The target, a STAS domain-containing protein from Streptacidiphilus: MNHDQDRDRLSAPHSPGAGQPGTCTCETPPGGVLLYRLRGDHLGSIDFDKPLDGFRAVLVDFTDAGFFGSTALDALLGLRLDAQENGLPVHISAPPPLAARVLQLTGADTLFPRHASLDEALSALT

The starting design, a 66-residue minibinder: NKEELEEFIKNAEKIVKEIAKFLKKEYKKYKKKGKGEEIIELMKIFIKLAFEIMEYIDELEKELKN

A model of the two together, with the target as the first chain:
């Protein structure tokens, strides 16, 4: 009477947001930070369309993100270029290991100050 | 087969680093000529391709672990 023996197949989801549709929400915590929260699988582009006026920094948080594909990466690089034209740094928090590895290998990790968690990133930006 | 995959990954990462060094040098050269934007677009394409290659490798590693 044992019907839960495929626990090994369910024991390790690939990432926290895996299998959910990708979403990007925008928040404005105190201190002039424009915060984008990514959730789920981002196989397509991400719409970073909030005007940058009046902010000191942009933060993109990956805590609940699943897949982060190459088209989504292109959107992140576009956000970086827009922020640079406005004199704003772009920070990231909790990047997926694959994204962090590619950024490191290509030398692009110097474009995005990285933080291990959202709380650490917000603390650093105060 | 496992050993062959590990060598392939090592070589792929080495190639990505070498292309990154090359593009950085070309950017500096073309920036002096006022054409840095074209090299920036090529760098974005390269980073996107590197990401796709590393995603594919990651999937192969997971499939071989079974």
């Amino acid at each position: 009477m044992n019907h839960d023996q495929d626990r090994d197949r369910l024991s390790a989801p690939h990432s926290p947001g895996a299998g959910q549709p990708g979403t990007c929400t925008c928040e404005t915590p105190p201190g002039g930070v424009l915060l984008y929260r990514l959730r789920g699988d981002h196989l397509g582009s991400i719409d970073f369309d909030k005007p940058l006026d009046g902010f000191r920094a942009v933060l993109v948080d990956f805590t609940d993100a699943g897949f982060f594909g190459s088209t989504a990466l292109d959107a992140l690089l576009g956000l970086r270029l827009d922020a640079q034209e406005n004199g704003l740094p772009v920070h990231i928090s909790a990047p997926p290991p694959l994204a962090a590895r590619v950024l490191q290998l290509t030398g692009a990790d110097t474009l995005f100050p990285r933080h291990a968690s959202l709380d650490e990133a917000l603390s650093a930006l105060t | 087969n496992k050993e062959e995959l590990e060598e392939f990954i090592k070589n792929a990462e080495k190639i990505v680093k070498e292309i990154a060094k090359f593009l950085k040098k070309e950017y500096k050269k073309y920036k002096k000529k006022g054409k840095g934007e074209e090299i920036i677009e090529l760098m974005k394409i390269f980073i996107k391709l590197a990401f796709e290659i590393m995603e594919y490798i990651d999937e192969l590693e997971k499939e071989l672990k079974n």

The site we will be looking at was largely helical. On the target, one stretch ran from S70 to L81 and another from L98 to A108, with loop residues such as F67, F68 and G69 alongside. Leucines and V102 made much of it oily, while D74 and R101 supplied charge.

Every structure and every effect on binding you will hear about was computed, and none was measured. Each round mutated the working design, meaning the best binder so far. At first that was the starting design, which could not be placed on the target with confidence.

## Round 1: Positions 47, 51 and 55

We began with I47->R, F51->R and E55->A, all in the binder's second helix, where no contacts could yet be assigned. The predicted effect was negative. The variant had no reliable pose either, so contacts offered no explanation, though trading oily side chains for arginines may have suited this greasy site poorly.

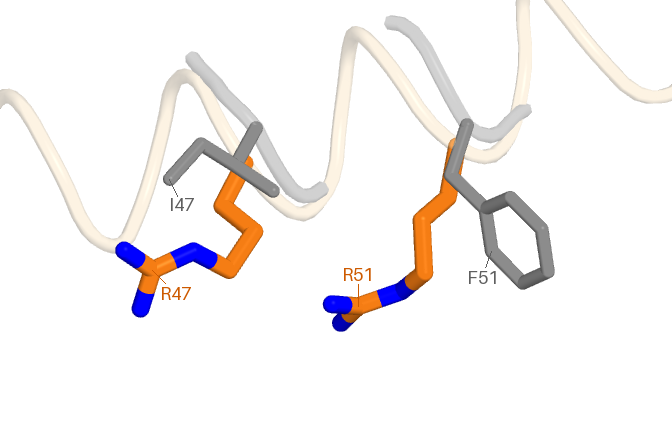
I47->R and F51->R, with the old binder laid onto the new pose, old side chains gray and new ones orange; target residues would be blue, but none is close enough to draw. These views use one predicted model apiece and draw its polar contacts as dashes; the text goes by what most predictions agree on, which may be fewer bonds.

## Round 2: Position 52

Next, E52->D shortened an acidic side chain on the same helix, with no known partner on the target. Predicted binding was essentially unchanged. The placement remained uncertain, and we kept the starting design.

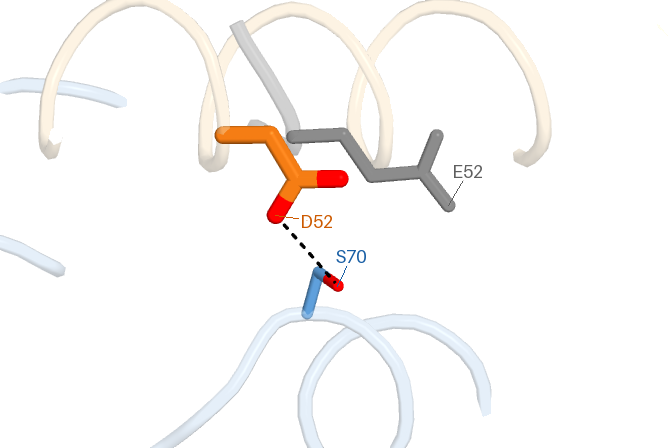
E52->D, shown with the target's S70.

## Round 3: Position 52 again

E52->K reversed the charge of that same unplaced glutamate. The predicted effect was neutral, and no trustworthy pose emerged. Charge here seemed to matter little to a binder that had yet to settle.

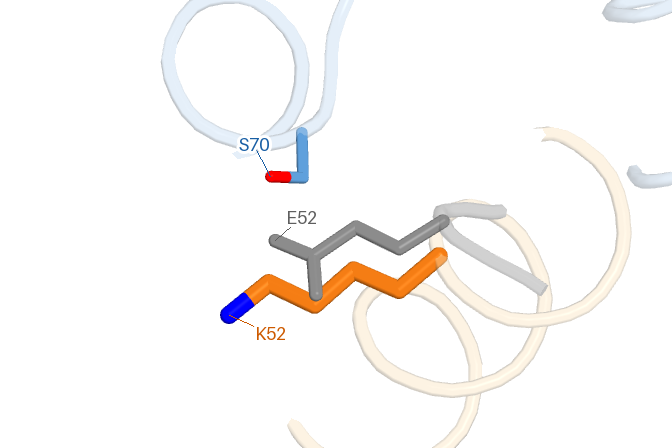
E52->K, shown with the target's S70.

## Round 4: Position 46

F46->K put a charge in place of an aromatic ring in the second helix, again with no established contacts. This was expected to hurt. With neither version confidently docked, I can only suggest that the ring helped hold the helices together or offered useful oily surface.

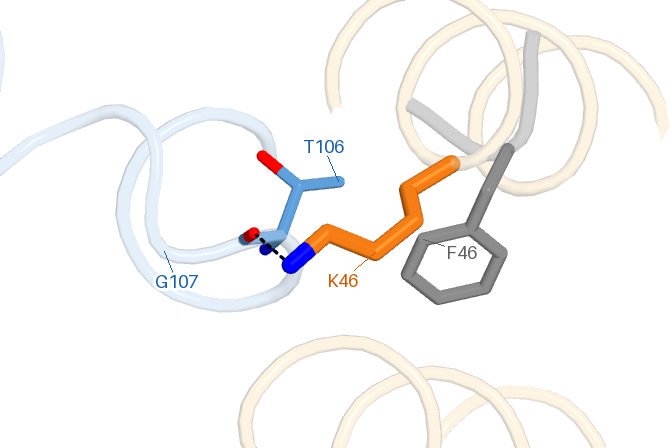
F46->K, shown with the target's T106 and G107.

## Round 5: Position 58

Farther along that helix, D58->Y replaced a small acid whose contacts were likewise unknown. The predicted effect was strongly positive, and this became the working design.

Now we had a credible pose, in which Y58 lay against the target's L98, R101 and V102. A tyrosine ring can cover both aliphatic side chains and the hydrocarbon stem of an arginine, so it plausibly supplied an anchor that aspartate could not.

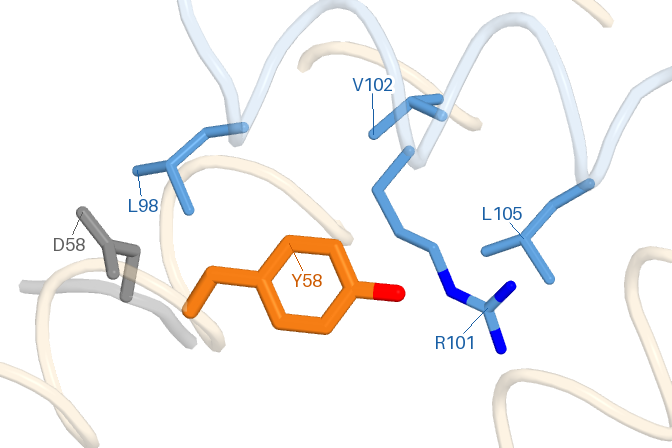
D58->Y, shown with the target's L98, R101, V102 and L105.

## Round 6: Position 20

Over in the binder's first helix, A20 rested on the target's T106, and A20->V enlarged it. The variant was expected to be a much weaker binder. Its pose was no longer dependable. Perhaps the fit was too close for a branched side chain, and valine also favors helices less than alanine does.

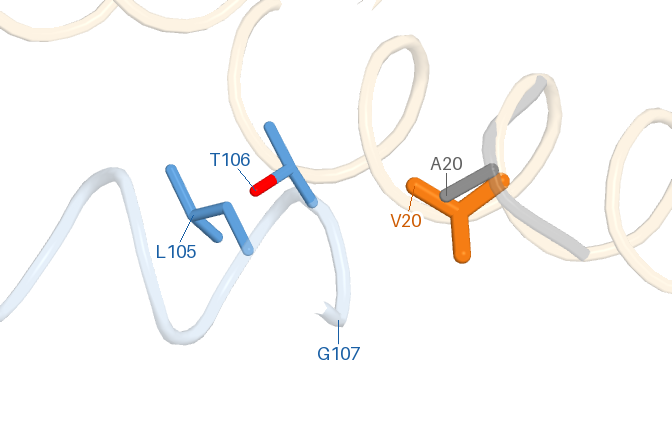
A20->V laid onto the earlier design's pose, with the target's L105, T106 and G107.

## Round 7: Position 51

F51->H altered a central residue of the second helix, whose ring touched the target's F68, S70, L73, A99, V102 and L103. Predicted binding stayed about level, and the working design kept F51.

Histidine made a hydrogen bond to the backbone of F68 and contacted G69, S70, L73 and V102. It gave up A99 and L103, however, and the binder's M54 lost touch with V102. A polar gain may have roughly offset the lost packing.

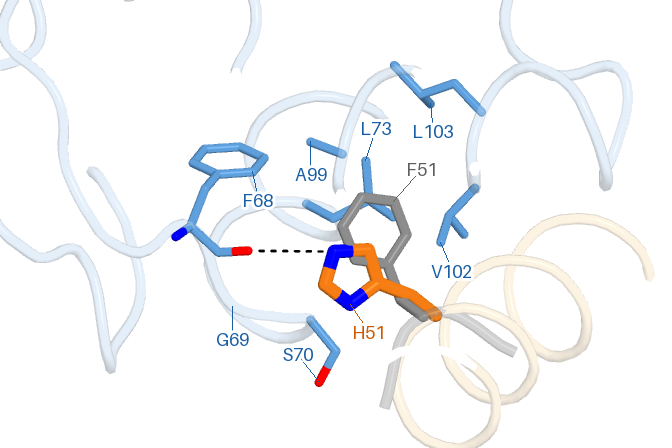
F51->H among the target's F68, G69, S70, L73, A99, V102 and L103.

## Round 8: Position 51 again

F51->G removed the ring from that same cluster around the target's L73 and V102. Here the predicted effect was strongly negative, and the binder could no longer be placed reliably. Glycine presumably left the hollow empty and loosened the helix, whereas histidine had still offered a ring.

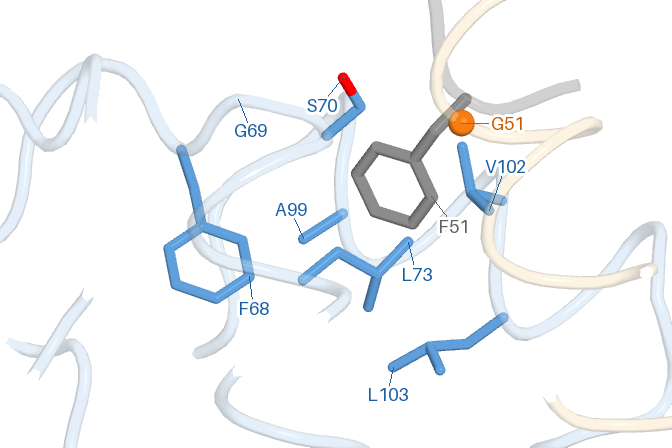
F51->G among the target's F68, S70, L73, A99, V102 and L103.

## Round 9: Positions 17, 46 and 52

K17->Y, F46->Y and E52->D came together. The binder's K17 had leaned on the target's L105, near the like charge of R101. F46 had touched T106, and E52 had hydrogen-bonded to S70.

The set was expected to hurt badly, and it left no convincing pose. Any relief of repulsion with R101 was apparently outweighed, but we cannot say by which mutation. Even E52->D remained a suspect, since its earlier neutral result came from a binder without a settled interface.

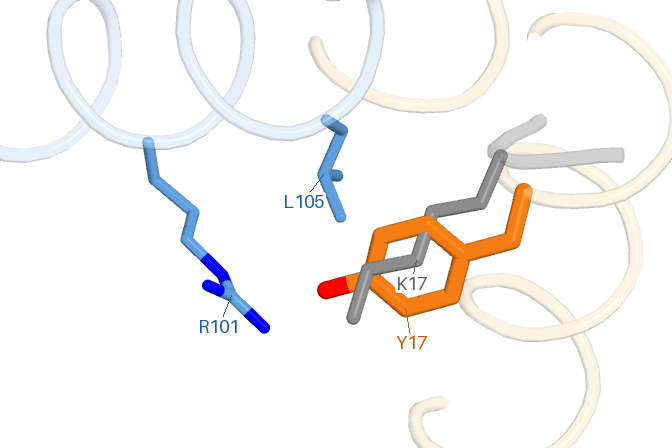
K17->Y laid onto the earlier design's pose, with the target's R101 and L105.

## Round 10: Positions 13, 16 and 17

E13->K, V16->I and K17->H all fell in the first helix. Each original residue touched the target's L105, with V16 also reaching T106, E13 forming a salt bridge to R101, and K17 sitting near that arginine.

The result was expected to be a far weaker binder, and its placement became uncertain. Turning the salt bridge into a repulsion is one plausible cause, although crowding by isoleucine or the change to histidine could also have contributed.

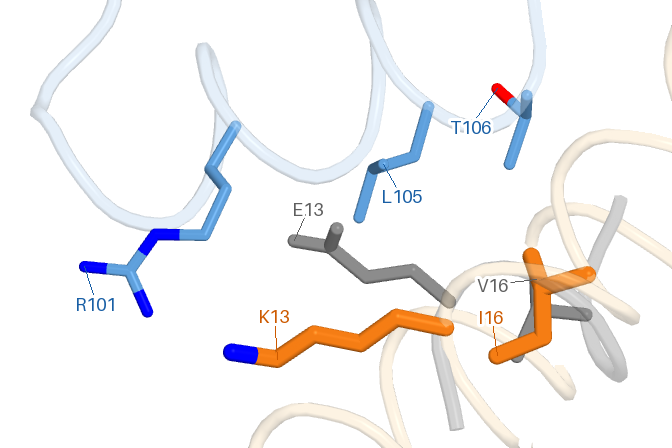
E13->K and V16->I, shown with the target's R101, L105 and T106.

## Round 11: Position 16

V16->N then changed just the valine that nestled against the target's L105 and T106. The predicted effect was negative and large, with no secure pose remaining. Asparagine is similar in size but polar, so the likely problem was burying an amide where a nonpolar side chain had fitted.

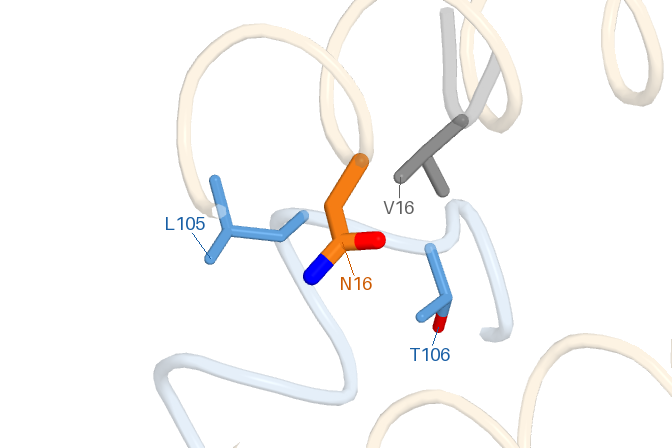
V16->N, shown with the target's L105 and T106.

## Round 12: Positions 20, 48 and 55

A20->Y, K48->N and E55->R spanned both helices, replacing residues that touched the target's T106, S70 and F67, respectively. Together they were expected to hurt severely, and the docking lost its certainty. A tyrosine where even valine had fared poorly would fit the idea of tight space at position 20, but the other mutations may share the blame.

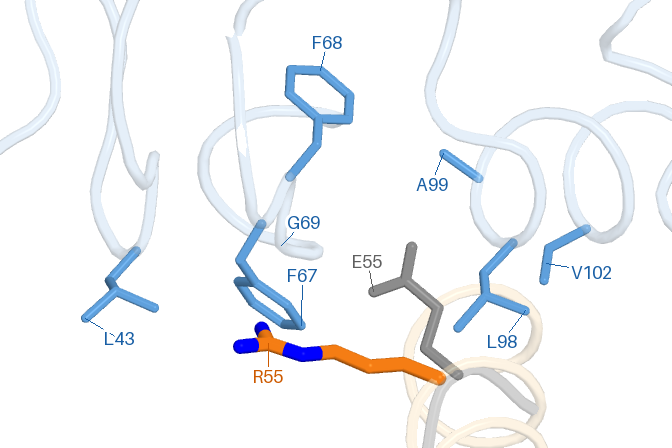
E55->R laid onto the earlier design's pose, with target residues including F67, F68, L98 and V102.

## Round 13: Positions 13, 51 and 52

Next came E13->L, F51->V and E52->L. In the working design, E13 paired with the target's R101, F51 filled the hollow by L73 and V102, and E52 hydrogen-bonded to S70.

We got a variant expected to bind much more weakly, with no clear placement. It had given up polar partners and shrunk the central side chain all at once. We could not separate those costs, but oilier residues were evidently not enough.

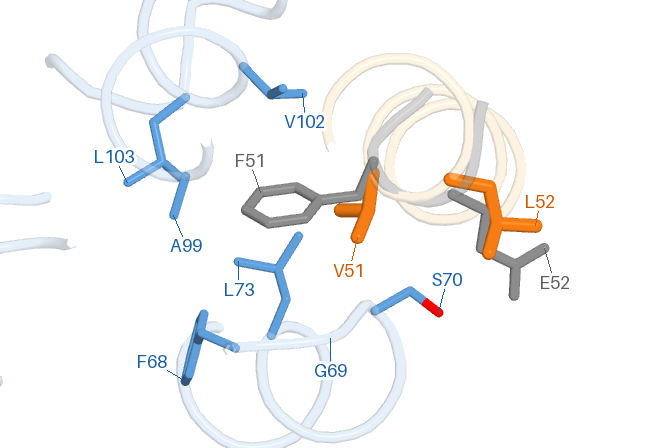
F51->V and E52->L laid onto the earlier design's pose, with target residues including S70, L73, V102 and L103.

## Round 14: Position 58

Y58->E swapped the ring lying on the target's L98, R101 and V102 for an acid. The predicted effect was sharply negative.

Glutamate only grazed L98, and the interface shifted. The binder's I47 picked up T106, and F51 and E55 picked up L98, while V16 lost T106 and F51 lost L103. You might have expected an acid to suit R101, yet both aspartate and glutamate fell far short of tyrosine, suggesting that broad packing mattered more here.

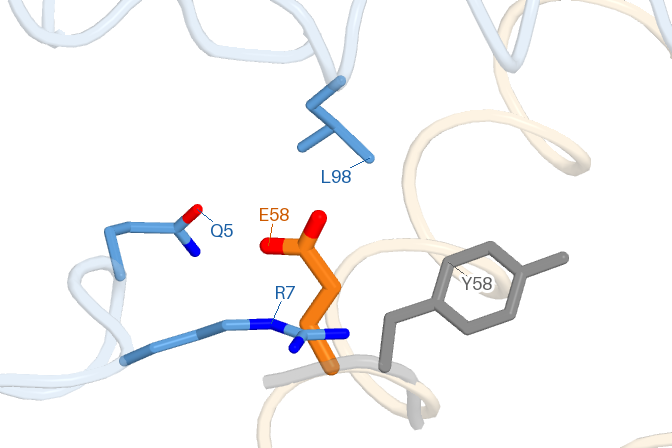
Y58->E, with the old binder laid onto the new pose and the target's Q5, R7 and L98 drawn.

## Round 15: Positions 10, 62 and 65

K10->E, K62->R and K65->E replaced lysines toward the binder's two ends, none of which had a lasting contact with the target. This combination was expected to help, and all three were carried into the working design.

R62 touched the target's L10 and hydrogen-bonded to its H14, while the binder's K44 gained contact with L81. Neither new glutamate engaged the target steadily. The added contacts or the more negative overall charge might explain the gain, but no single mutation can take the credit.

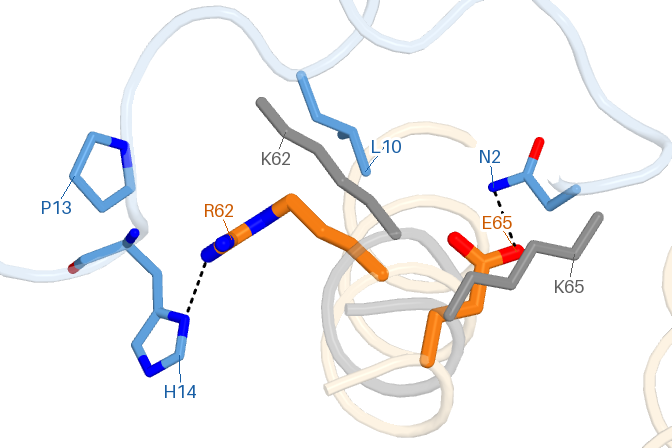
K62->R and K65->E, with the old binder laid onto the new pose and the target's N2, L10, P13 and H14 drawn.

## Round 16: Position 51 in the new background

F51->H returned in the updated design, where the phenylalanine contacted the target's S70, L73, A99, V102 and L103. This time the predicted effect was negative.

Histidine again bonded to the backbone of F68 and touched G69, S70, L73 and V102, without reaching A99 or L103. The trade that broke even earlier apparently fell short here, and the contacts do not show why.

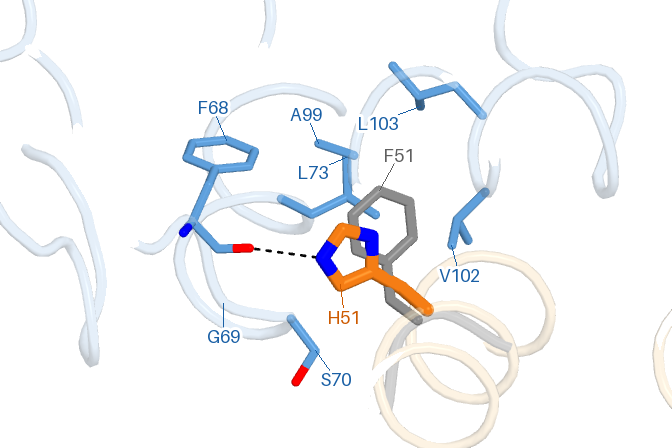
F51->H among the target's F68, G69, S70, L73, A99, V102 and L103.

## Round 17: Position 55

E55->D shortened a second-helix residue that rested against the target's F67. The variant was expected to be a weaker binder. Aspartate still touched F67, but the binder's E52 lost its hydrogen bond to S70. A small local shift, or aspartate's poorer fit in a helix, may have been responsible.

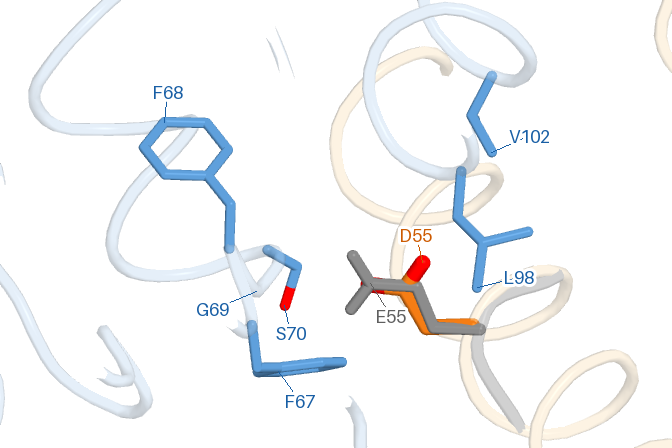
E55->D, shown with target residues including F67, S70, L98 and V102.

## Round 18: Position 44

K44->R kept the positive charge of a second-helix residue that touched the target's L81. The predicted effect was positive, and we kept the mutation.

Arginine formed a salt bridge with the target's D74, hydrogen-bonded to its backbone and lay along L77. Its broad guanidinium group probably reached partners that lysine had missed. Elsewhere, the binder's Y58 regained contact with R101 and V102, which may also have helped.

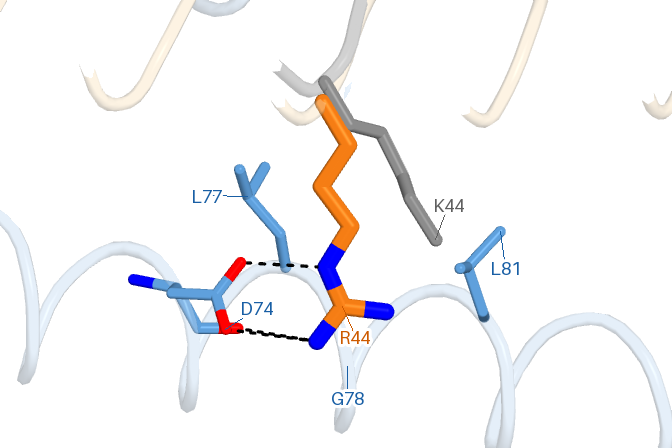
K44->R, shown with the target's D74, L77, G78 and L81.

## Where we ended up

That gave us the best design overall: NKEELEEFIENAEKIVKEIAKFLKKEYKKYKKKGKGEEIIELMRIFIKLAFEIMEYIYELERELEN

It carried K10->E, K44->R, D58->Y, K62->R and K65->E. It had a confidently modelled interface and was expected to be a far stronger binder than the start.

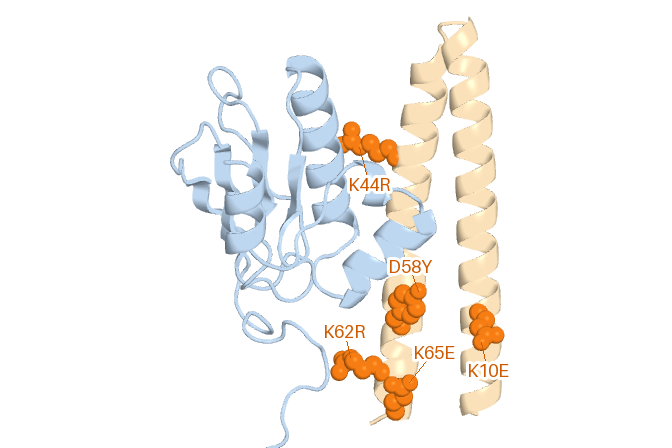
The final complex, with the target pale blue, the binder pale orange and side chains that differ from the start as orange spheres.

So what did this target want? The predictions favored rings on the binder's second helix: tyrosine at 58 over the target's L98, R101 and V102, and phenylalanine at 51 among L73, A99, V102 and L103. At 44 they favored arginine, paired with D74. The binder's F46, I47, K48, M54 and E55 completed that face, though most were never changed alone in a well-placed design.

On the first helix, they favored compact nonpolar residues, V16 and A20, against the target's L105 and T106, with the binder's E13 and K17 also resting on L105. I would put less weight on the E13 salt bridge, the E52 hydrogen bond and the R62 contacts, since none persisted in the final model.

The predictions argued against acids at 58, glycine at 51, a polar residue at 16, extra bulk at 20 and a shorter acid at 55, while histidine at 51 at best broke even. Above all, they favored covering the target's oily patch with side chains that fit, and pairing charge at its edge.